The target was a STAS/SEC14 domain-containing protein from Rhodospirillales. Its binding site was a mostly helical surface, with aromatic and aliphatic side chains bordered by charged ones.

Target sequence: MLEIQPESRGDFLSVCAIGKLTDRDYRKFGPQLDRLVAEHGRVRALIDMTEFEGWTARAAWMDFILGIRHWNDFERCALIGDRSWERASAAAINALSESNIRFFTANQRREAWIWTHEKEAH

Starting design, a 94-residue minibinder: HRKRRRRRLLDDDDDEDDEDFSEDELEEVEELADAMEAALKSNGVSNPEKYHYKLRAAAKKIVRVFRNNRGSFAKAELNRLLKKELKKILRELQ

Computed backbone of the complex, before any changes:
């Protein structure tokens, strides 16, 4: 399940990835992200993967496609998890964008929040 | 042609790459090419459809690498390759 969290507002998007993600999860999430980007331009994201249990093969491809579609649409993107493959996933997403993508552990959730809300001068 | 012909799309002799892809793989090629086109548009390219064949050719390379490396470590490598191709295209537009 990809679940948009209630703290999402304005250009900030908070998402929880819970359990095994499916093609259906991305077909629901994709249009929501499209609308947010259309309204605000670049967005700031915090993606909690601590309860994430993997992708179906089709969902993994859809995730890759969504990242490419929005490759320059993220001002800051924080990935929260504790596993080495999650760090590699952050590197993979970062390969396509001028975005700042950072990996944070579960103990660093507050730091991730602060970093995604930081505004740079001009 | 040495391979069985199942599709006659475009029907060009130099279009052998499509014959090496399943229909599911060609769908992935189109999905990736469309996503790259959307990325160019959001990066200020006014007519990204002009680059469709270049984007599709790049997408074929990436799908082939993705499919050939499914059980290993390909995702970071795939993203590095894609970043290089997109930056190259974007620099040619400036």
């Amino acid at each position: 399940m990809l679940e948009i969290q209630p703290e999402s507002r304005g250009d900030f998007l908070s998402v929880c990835a819970i359990g095994k993600l499916t093609d259906r999860d991305y077909r629901k999430f994709g249009p929501q992200l499209d609308r947010l980007v259309a309204e605000h331009g670049r967005v700031r994201a915090l993606i909690d993967m601590t309860e994430f249990e993997g992708w179906t093969a089709r969902a993994a491809w859809m995730d890759f496609i969504l990242g490419i579609r929005h490759w320059n649409d993220f001002e800051r993107c924080a990935l929260i998890g504790d596993r080495s493959w999650e760090r590699a996933s952050a590197a993979a997403i970062n390969a396509l964008s001028e975005s700042n993508i950072r990996f944070f552990t579960a103990n660093q959730r507050r730091e991730a929040w602060i970093w995604t809300h930081e505004k740079e001068a001009h | 042609h040495r391979k069985r012909r199942r599709r006659r799309l475009l029907d060009d002799d130099d279009d052998e790459d499509d014959e090496d892809f399943s229909e599911d793989e060609l769908e992935e090629v189109e999905e990736l090419a469309d996503a790259m086109e959307a990325a160019l548009k959001s990066n200020g390219v006014s007519n990204p459809e002009k680059y469709h064949y270049k984007l599709r050719a790049a997408a074929k390379k990436i799908v082939r690498v993705f499919r050939n490396n499914r059980g290993s470590f390909a995702k970071a490598e795939l993203n590095r390759l894609l970043k290089k191709e997109l930056k190259k295209i974007l620099r040619e537009l400036q």

The binder's helices 3, 4 and 5 lay against target W61, F64, I65 and I68, reaching R58, W71 and L96 around them. All structures and outcomes described here were computed, not measured. Each trial was made from, and compared with, the best design so far, called the baseline.

## Trial 1: E31Q

Binder E31, in helix 3, formed a salt bridge with target R58 and a hydrogen bond to target W61. Its replacement by glutamine was predicted to weaken binding and was not kept. Q31 preserved the hydrogen bond, but both it and binder E27 lacked a salt bridge to R58. Glutamine has nearly the shape of glutamate, so the missing charge was the likely cost.

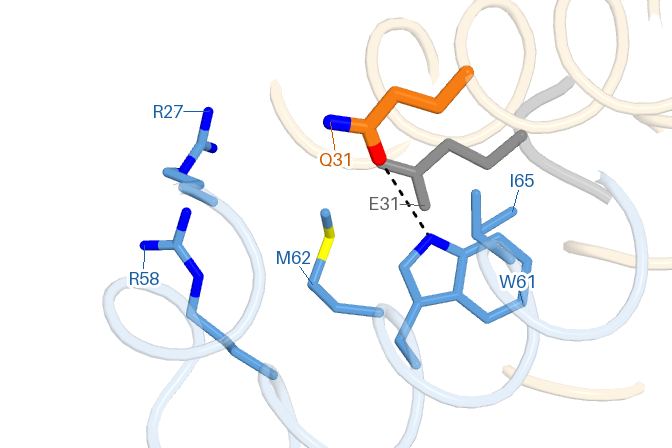
E31Q is shown with the old side chain in gray, the new one in orange, and target residues including R58 and W61 in blue. Dashes in these pictures mark polar contacts in a single prediction; the description keeps to bonds found in a majority of the models.

## Trial 2: A35N and N43D

Two replacements were made in helix 3, where A35 had rested against target I68 and R69, and N43 had touched target W71 and hydrogen-bonded to N72. The pair was predicted to be very harmful and was discarded. The variant could not be placed reliably on the target, so its contacts were unknown. Crowding at position 35 or the new charge at 43 might have been responsible.

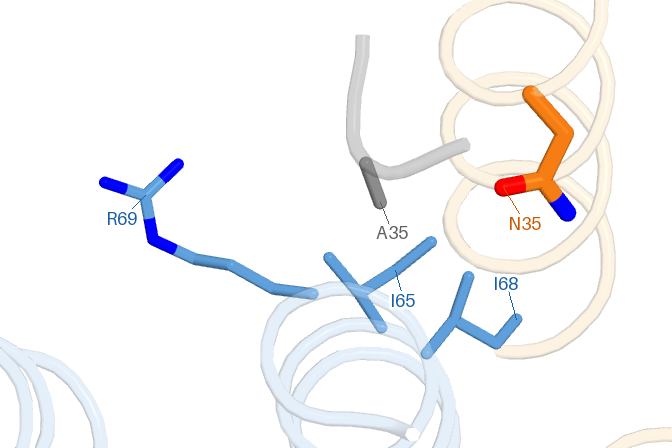
A35N is shown near target I65, I68 and R69, with the variant laid onto the earlier design's pose.

## Trial 3: L82I

In helix 5, binder L82 lay against target F64 and I68. Isoleucine here was predicted to be harmless but no improvement, and leucine stayed. I82 met the same partners, suggesting that the surface accepted either branching pattern in an aliphatic side chain of this size.

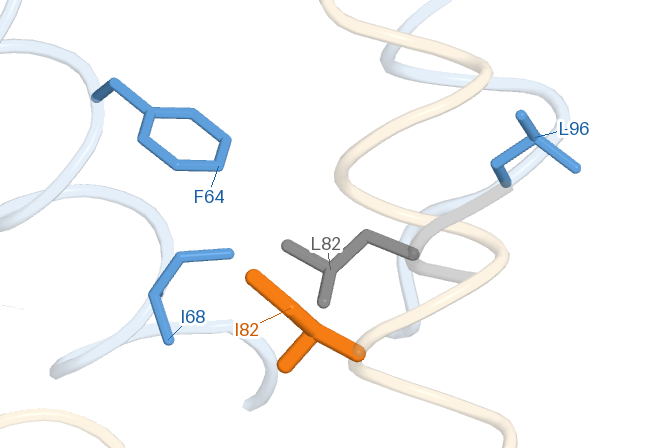
L82I appears beside target F64, I68 and L96.

## Trial 4: E31D

This replacement shortened binder E31, the partner of target R58 and W61, while keeping its charge. Binding was predicted to weaken, so the baseline stood. D31 lost both polar interactions and only grazed target I65. Charge alone was apparently insufficient without the reach of glutamate's extra methylene group.

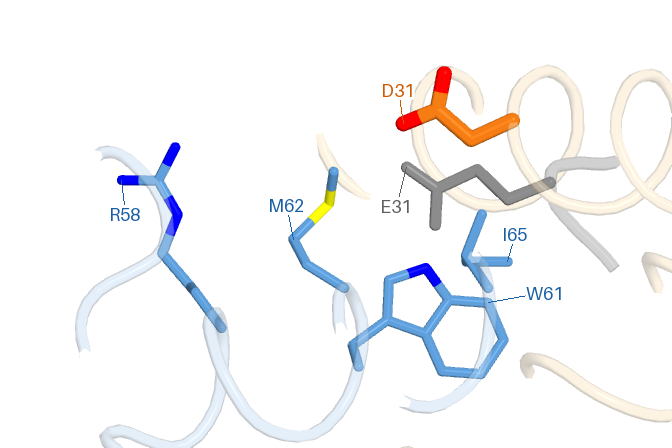
E31D is drawn with target R58, W61, M62 and I65.

## Trial 5: E31Y and A76K

Binder E31, linked to target R58 and W61, became tyrosine, while binder A76, which had no lasting target contact, became lysine. The combination was predicted to be harmful and was dropped. Y31 leaned on target I65, and K76 found no steady partner. Binder E28 took over the polar interactions with R58 and W61, while binder E27 lost its salt bridge. Losing E31 plausibly mattered again, although the replacements were not tested separately.

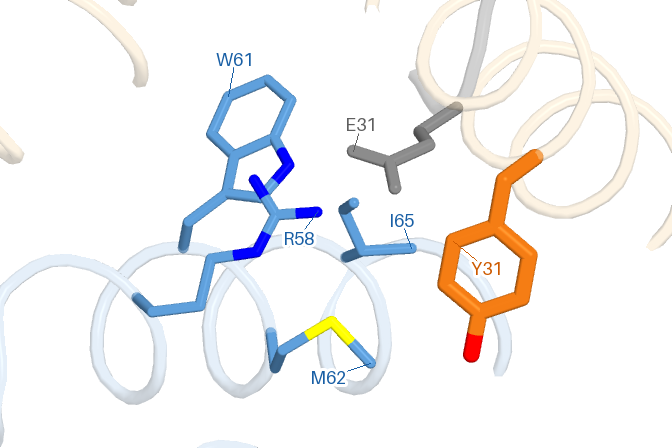
E31Y is shown among target R58, W61, M62 and I65.

## Trial 6: E28M

Binder E28, in helix 3, lay against target W61. Methionine in its place was predicted to strengthen binding, and E28M entered the baseline. M28 still touched W61, but the pose shifted, bringing binder F66 onto target A57 and binder L78 onto target F64. The salt bridges from binder E27 and E31 to target R58 disappeared. A flexible nonpolar side chain probably suited the tryptophan ring better than a carboxylate did, and the new packing seemed to outweigh those losses.

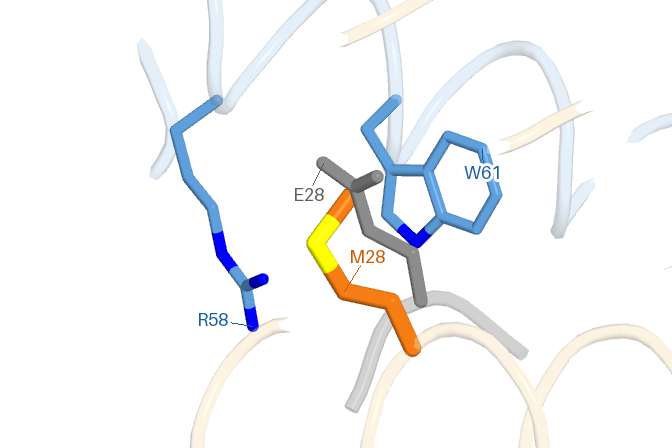
E28M appears with target R58 and W61.

## Trial 7: A35G

Glycine removed the methyl group with which binder A35 touched target I68. The prediction was weaker binding, and alanine was retained. G35 scarcely reached target I68 and R69, and the binder moved. Salt bridges to target R58 formed, but binder L32 and I62 came away from target F64. The methyl group may have helped seat the helix on the nonpolar surface, a role the added ion pairs did not appear to replace.

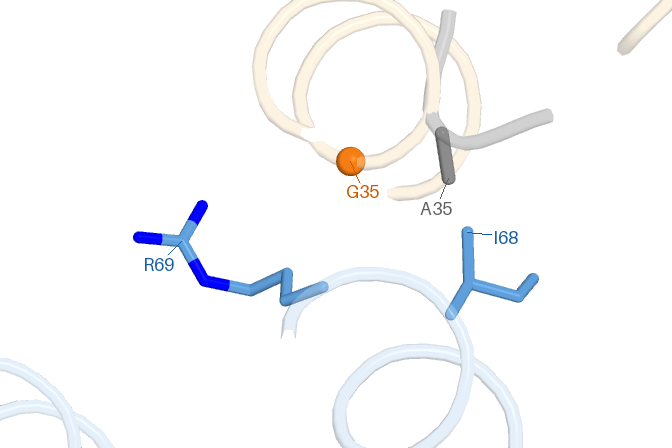
A35G is drawn beside target I68 and R69.

## Trial 8: L32E

Binder L32 sat among target W61, F64 and I65. Replacing it with glutamate was predicted to weaken binding greatly, and the baseline was unchanged. E32 touched target W61, I65 and I68 but no longer F64. The likely penalty came from drawing a charged group out of water and into hydrophobic surroundings: a side chain can make contacts without making favorable ones.

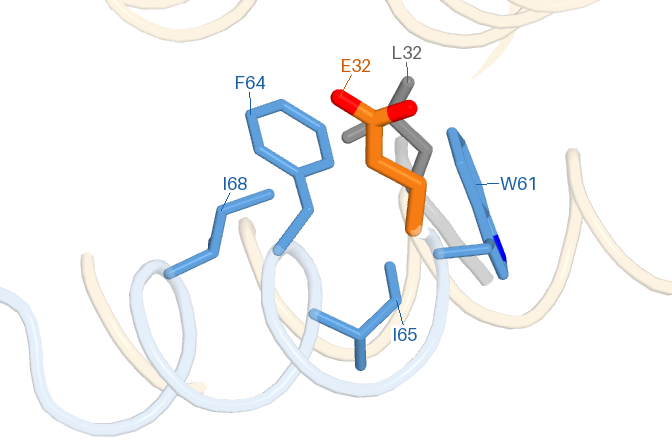
L32E is shown with target W61, F64, I65 and I68.

## Trial 9: E31H

In the current baseline, binder E31 hydrogen-bonded to target W61 and touched I65. Histidine at this position was predicted to be very harmful and was rejected. H31 lay against target M62 and I65 without the hydrogen bond. The baseline already lacked the R58 salt bridge, so the lost hydrogen bond or an awkward ring fit was a likelier cause, though the contacts did not explain so large an effect.

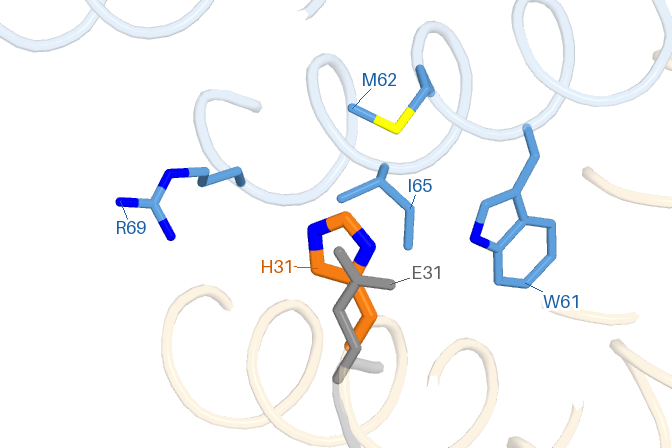
E31H appears among target W61, M62, I65 and R69.

## Trial 10: E30D

Binder E30, in helix 3, made no persistent contact with the target. Shortening it to aspartate was predicted to be neutral, and the replacement was not adopted. D30 also had no steady partner, which probably explained why a change that mattered at neighboring position 31 made little difference here.

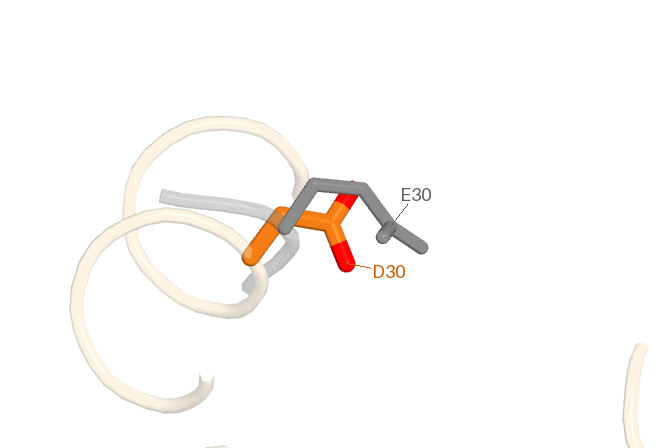
E30D is shown with no target residue close enough to be drawn.

## Trial 11: N43Y

By this stage, binder N43 only brushed target W71 and N72. Tyrosine left predicted binding about the same, so asparagine remained. Y43 did settle against W71, but this contact at the edge of the site apparently offered little net gain.

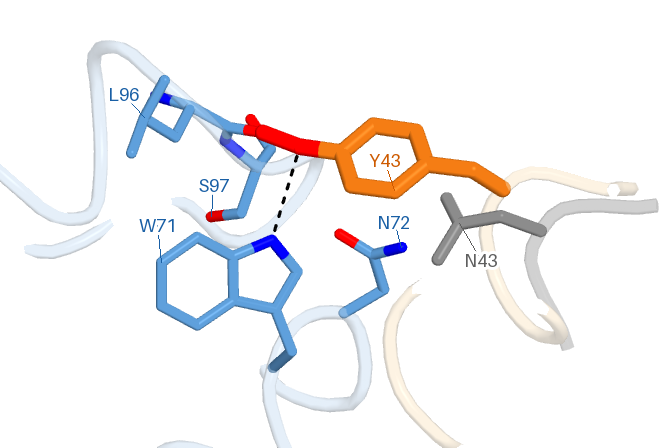
N43Y is drawn near target W71, N72, L96 and S97.

## Trial 12: K75M

Binder K75, in helix 5, touched target W55 and formed a salt bridge with target D63. Its replacement by methionine was predicted to be helpful and was carried forward. M75 nestled among target W55, A60, D63, F64 and W85. These surroundings were largely nonpolar, so a long uncharged side chain probably gained more from burial than lysine had from its ion pair.

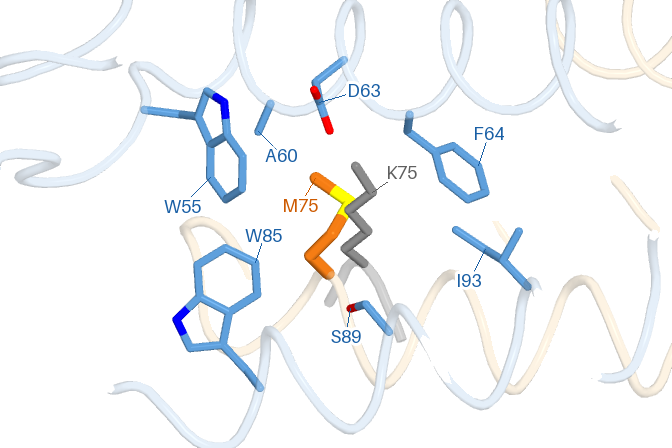
K75M is shown with target residues including W55, A60, D63, F64 and W85.

## Trial 13: S72P and L78M

Both replacements fell in helix 5, where S72 had touched target W55 and W85, and L78 had touched target F64. Together they were predicted to strengthen binding, and both joined the baseline. P72 kept only the W85 contact, while M78 reached target W61 as well as F64. Binder M75 no longer touched target D63. Proline may have stiffened the local backbone, and methionine may have fitted the aromatic rings better, but neither could be credited alone.

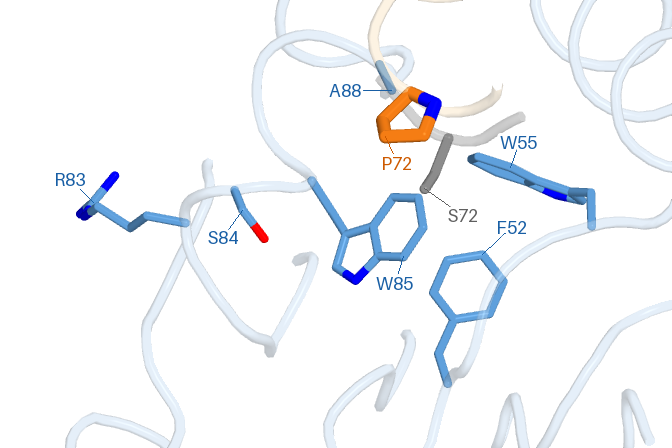
S72P appears near target residues including W55, W85 and A88.

## Trial 14: M75K and N79Q

Binder M75, now against target A60, F64 and A88, was returned to lysine. Glutamine replaced binder N79, which had touched target F64 and A92 and hydrogen-bonded to the backbone of target R87 and S89. The pair was predicted to be harmful and was set aside. K75 traded the nonpolar contacts for the salt bridge to target D63, while Q79 kept its packing but lost the backbone hydrogen bonds. Either loss could have contributed.

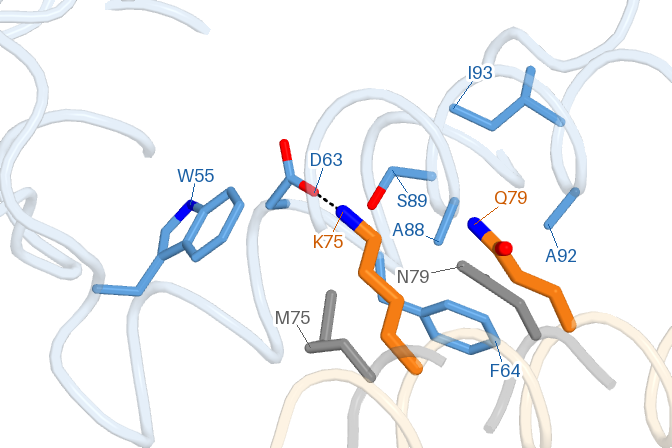
N79Q and M75K are drawn with target residues including D63, F64, S89 and A92.

## Trial 15: L82F

Binder L82, by now touching target F64, I68 and I93, was enlarged to phenylalanine. This was predicted to weaken binding, and leucine was kept. In a shifted pose, F82 met target I68 and W71 but not F64 or I93, and binder A35 and A39 lost their respective contacts with I68 and W71. Since isoleucine had been tolerated, the ring was probably too bulky for the space.

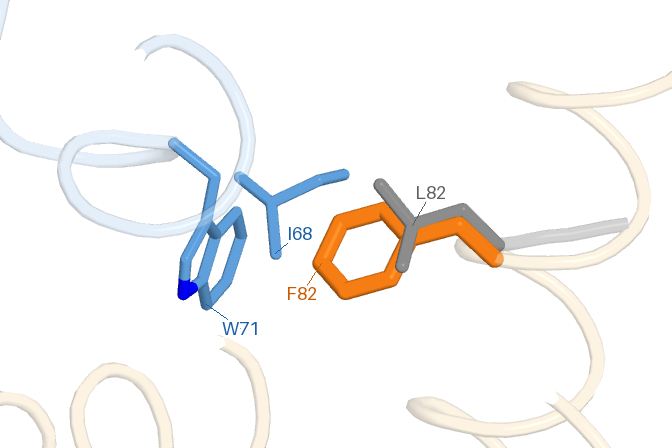
L82F is shown beside target I68 and W71, with the old binder laid onto the new pose.

## Trial 16: N79Q

Binder N79, with its hydrogen bonds to the backbone of target R87 and S89, was now replaced on its own. Weaker binding was predicted, leaving the baseline in place. Q79 touched target F64 and I93 but made neither hydrogen bond. The longer side chain probably carried its amide out of position, and it could have accounted for at least part of the result in trial 14.

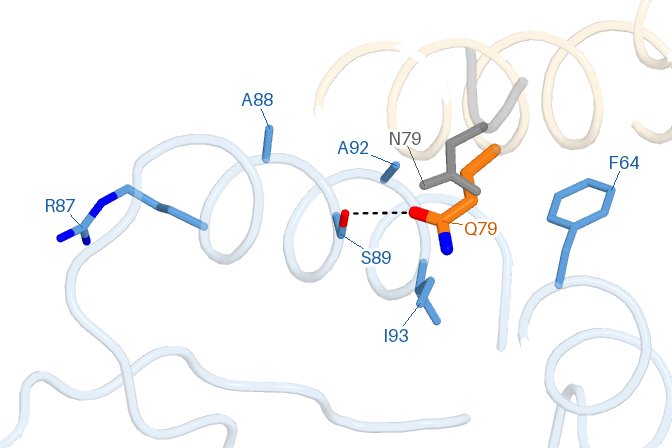
N79Q appears with target residues including F64, R87, S89 and I93.

## Trial 17: P72E

Binder P72 rested on target W85. Glutamate was predicted to be harmless there, without being an advance, so proline stayed. E72 kept the W85 contact, touched target F52 and formed a salt bridge with target R83. These additions may have offset the loss of proline's rigidity, or the position may simply have been tolerant.

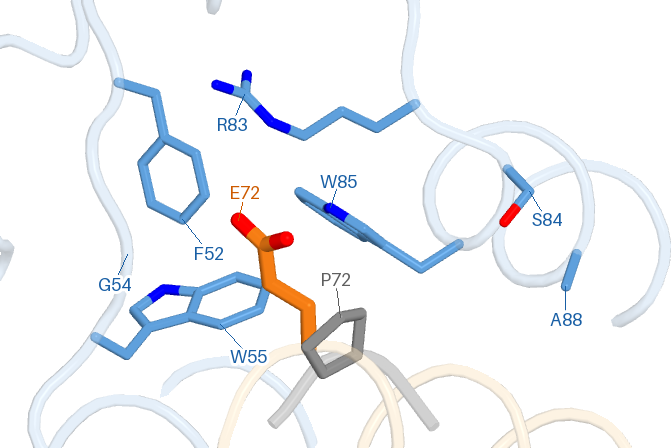
P72E is drawn near target residues including F52, R83 and W85.

## The final design

The best design came from trial 13 and carried E28M, S72P, K75M and L78M. It was predicted to bind much more strongly than the starting design, and its interface was modelled with confidence.

Final sequence: HRKRRRRRLLDDDDDEDDEDFSEDELEMVEELADAMEAALKSNGVSNPEKYHYKLRAAAKKIVRVFRNNRGPFAMAEMNRLLKKELKKILRELQ

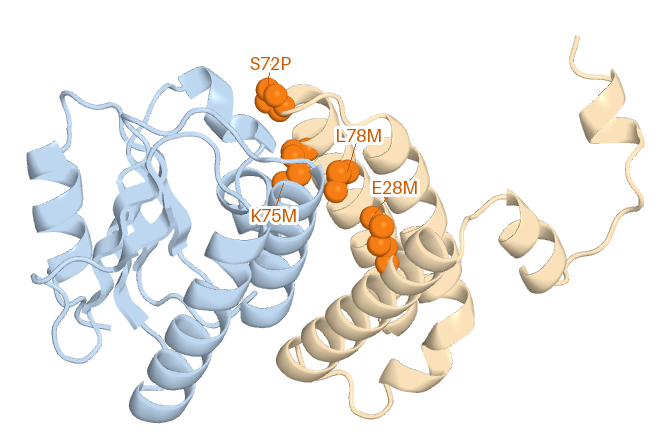
The whole final complex is shown with the target in pale blue, the binder in pale orange, and side chains that differ from the start as orange spheres.

## What the target wants from a binder

The predictions favored nonpolar coverage of target W61, F64, I65 and I68. Binder L32 and L82 supplied it, along with I62, V63 and F66, which were never varied. Methionine was preferred to the original charged residues at binder positions 28 and 75, even at the expense of salt bridges. M78 spanned target W61 and F64, although its benefit was seen only together with P72.

The favored polar residues had a particular length and chemistry: glutamate at binder position 31, hydrogen-bonded to target W61, and asparagine at 79, hydrogen-bonded to the target backbone at R87 and S89. Alanine suited binder position 35, while positions 30, 43 and 72 each tolerated the replacement tried there alone. The predictions argued against a charge at 32, an aromatic ring at 82, glycine at 35, the pairing of A35N with N43D, and giving up nonpolar packing to gain a salt bridge.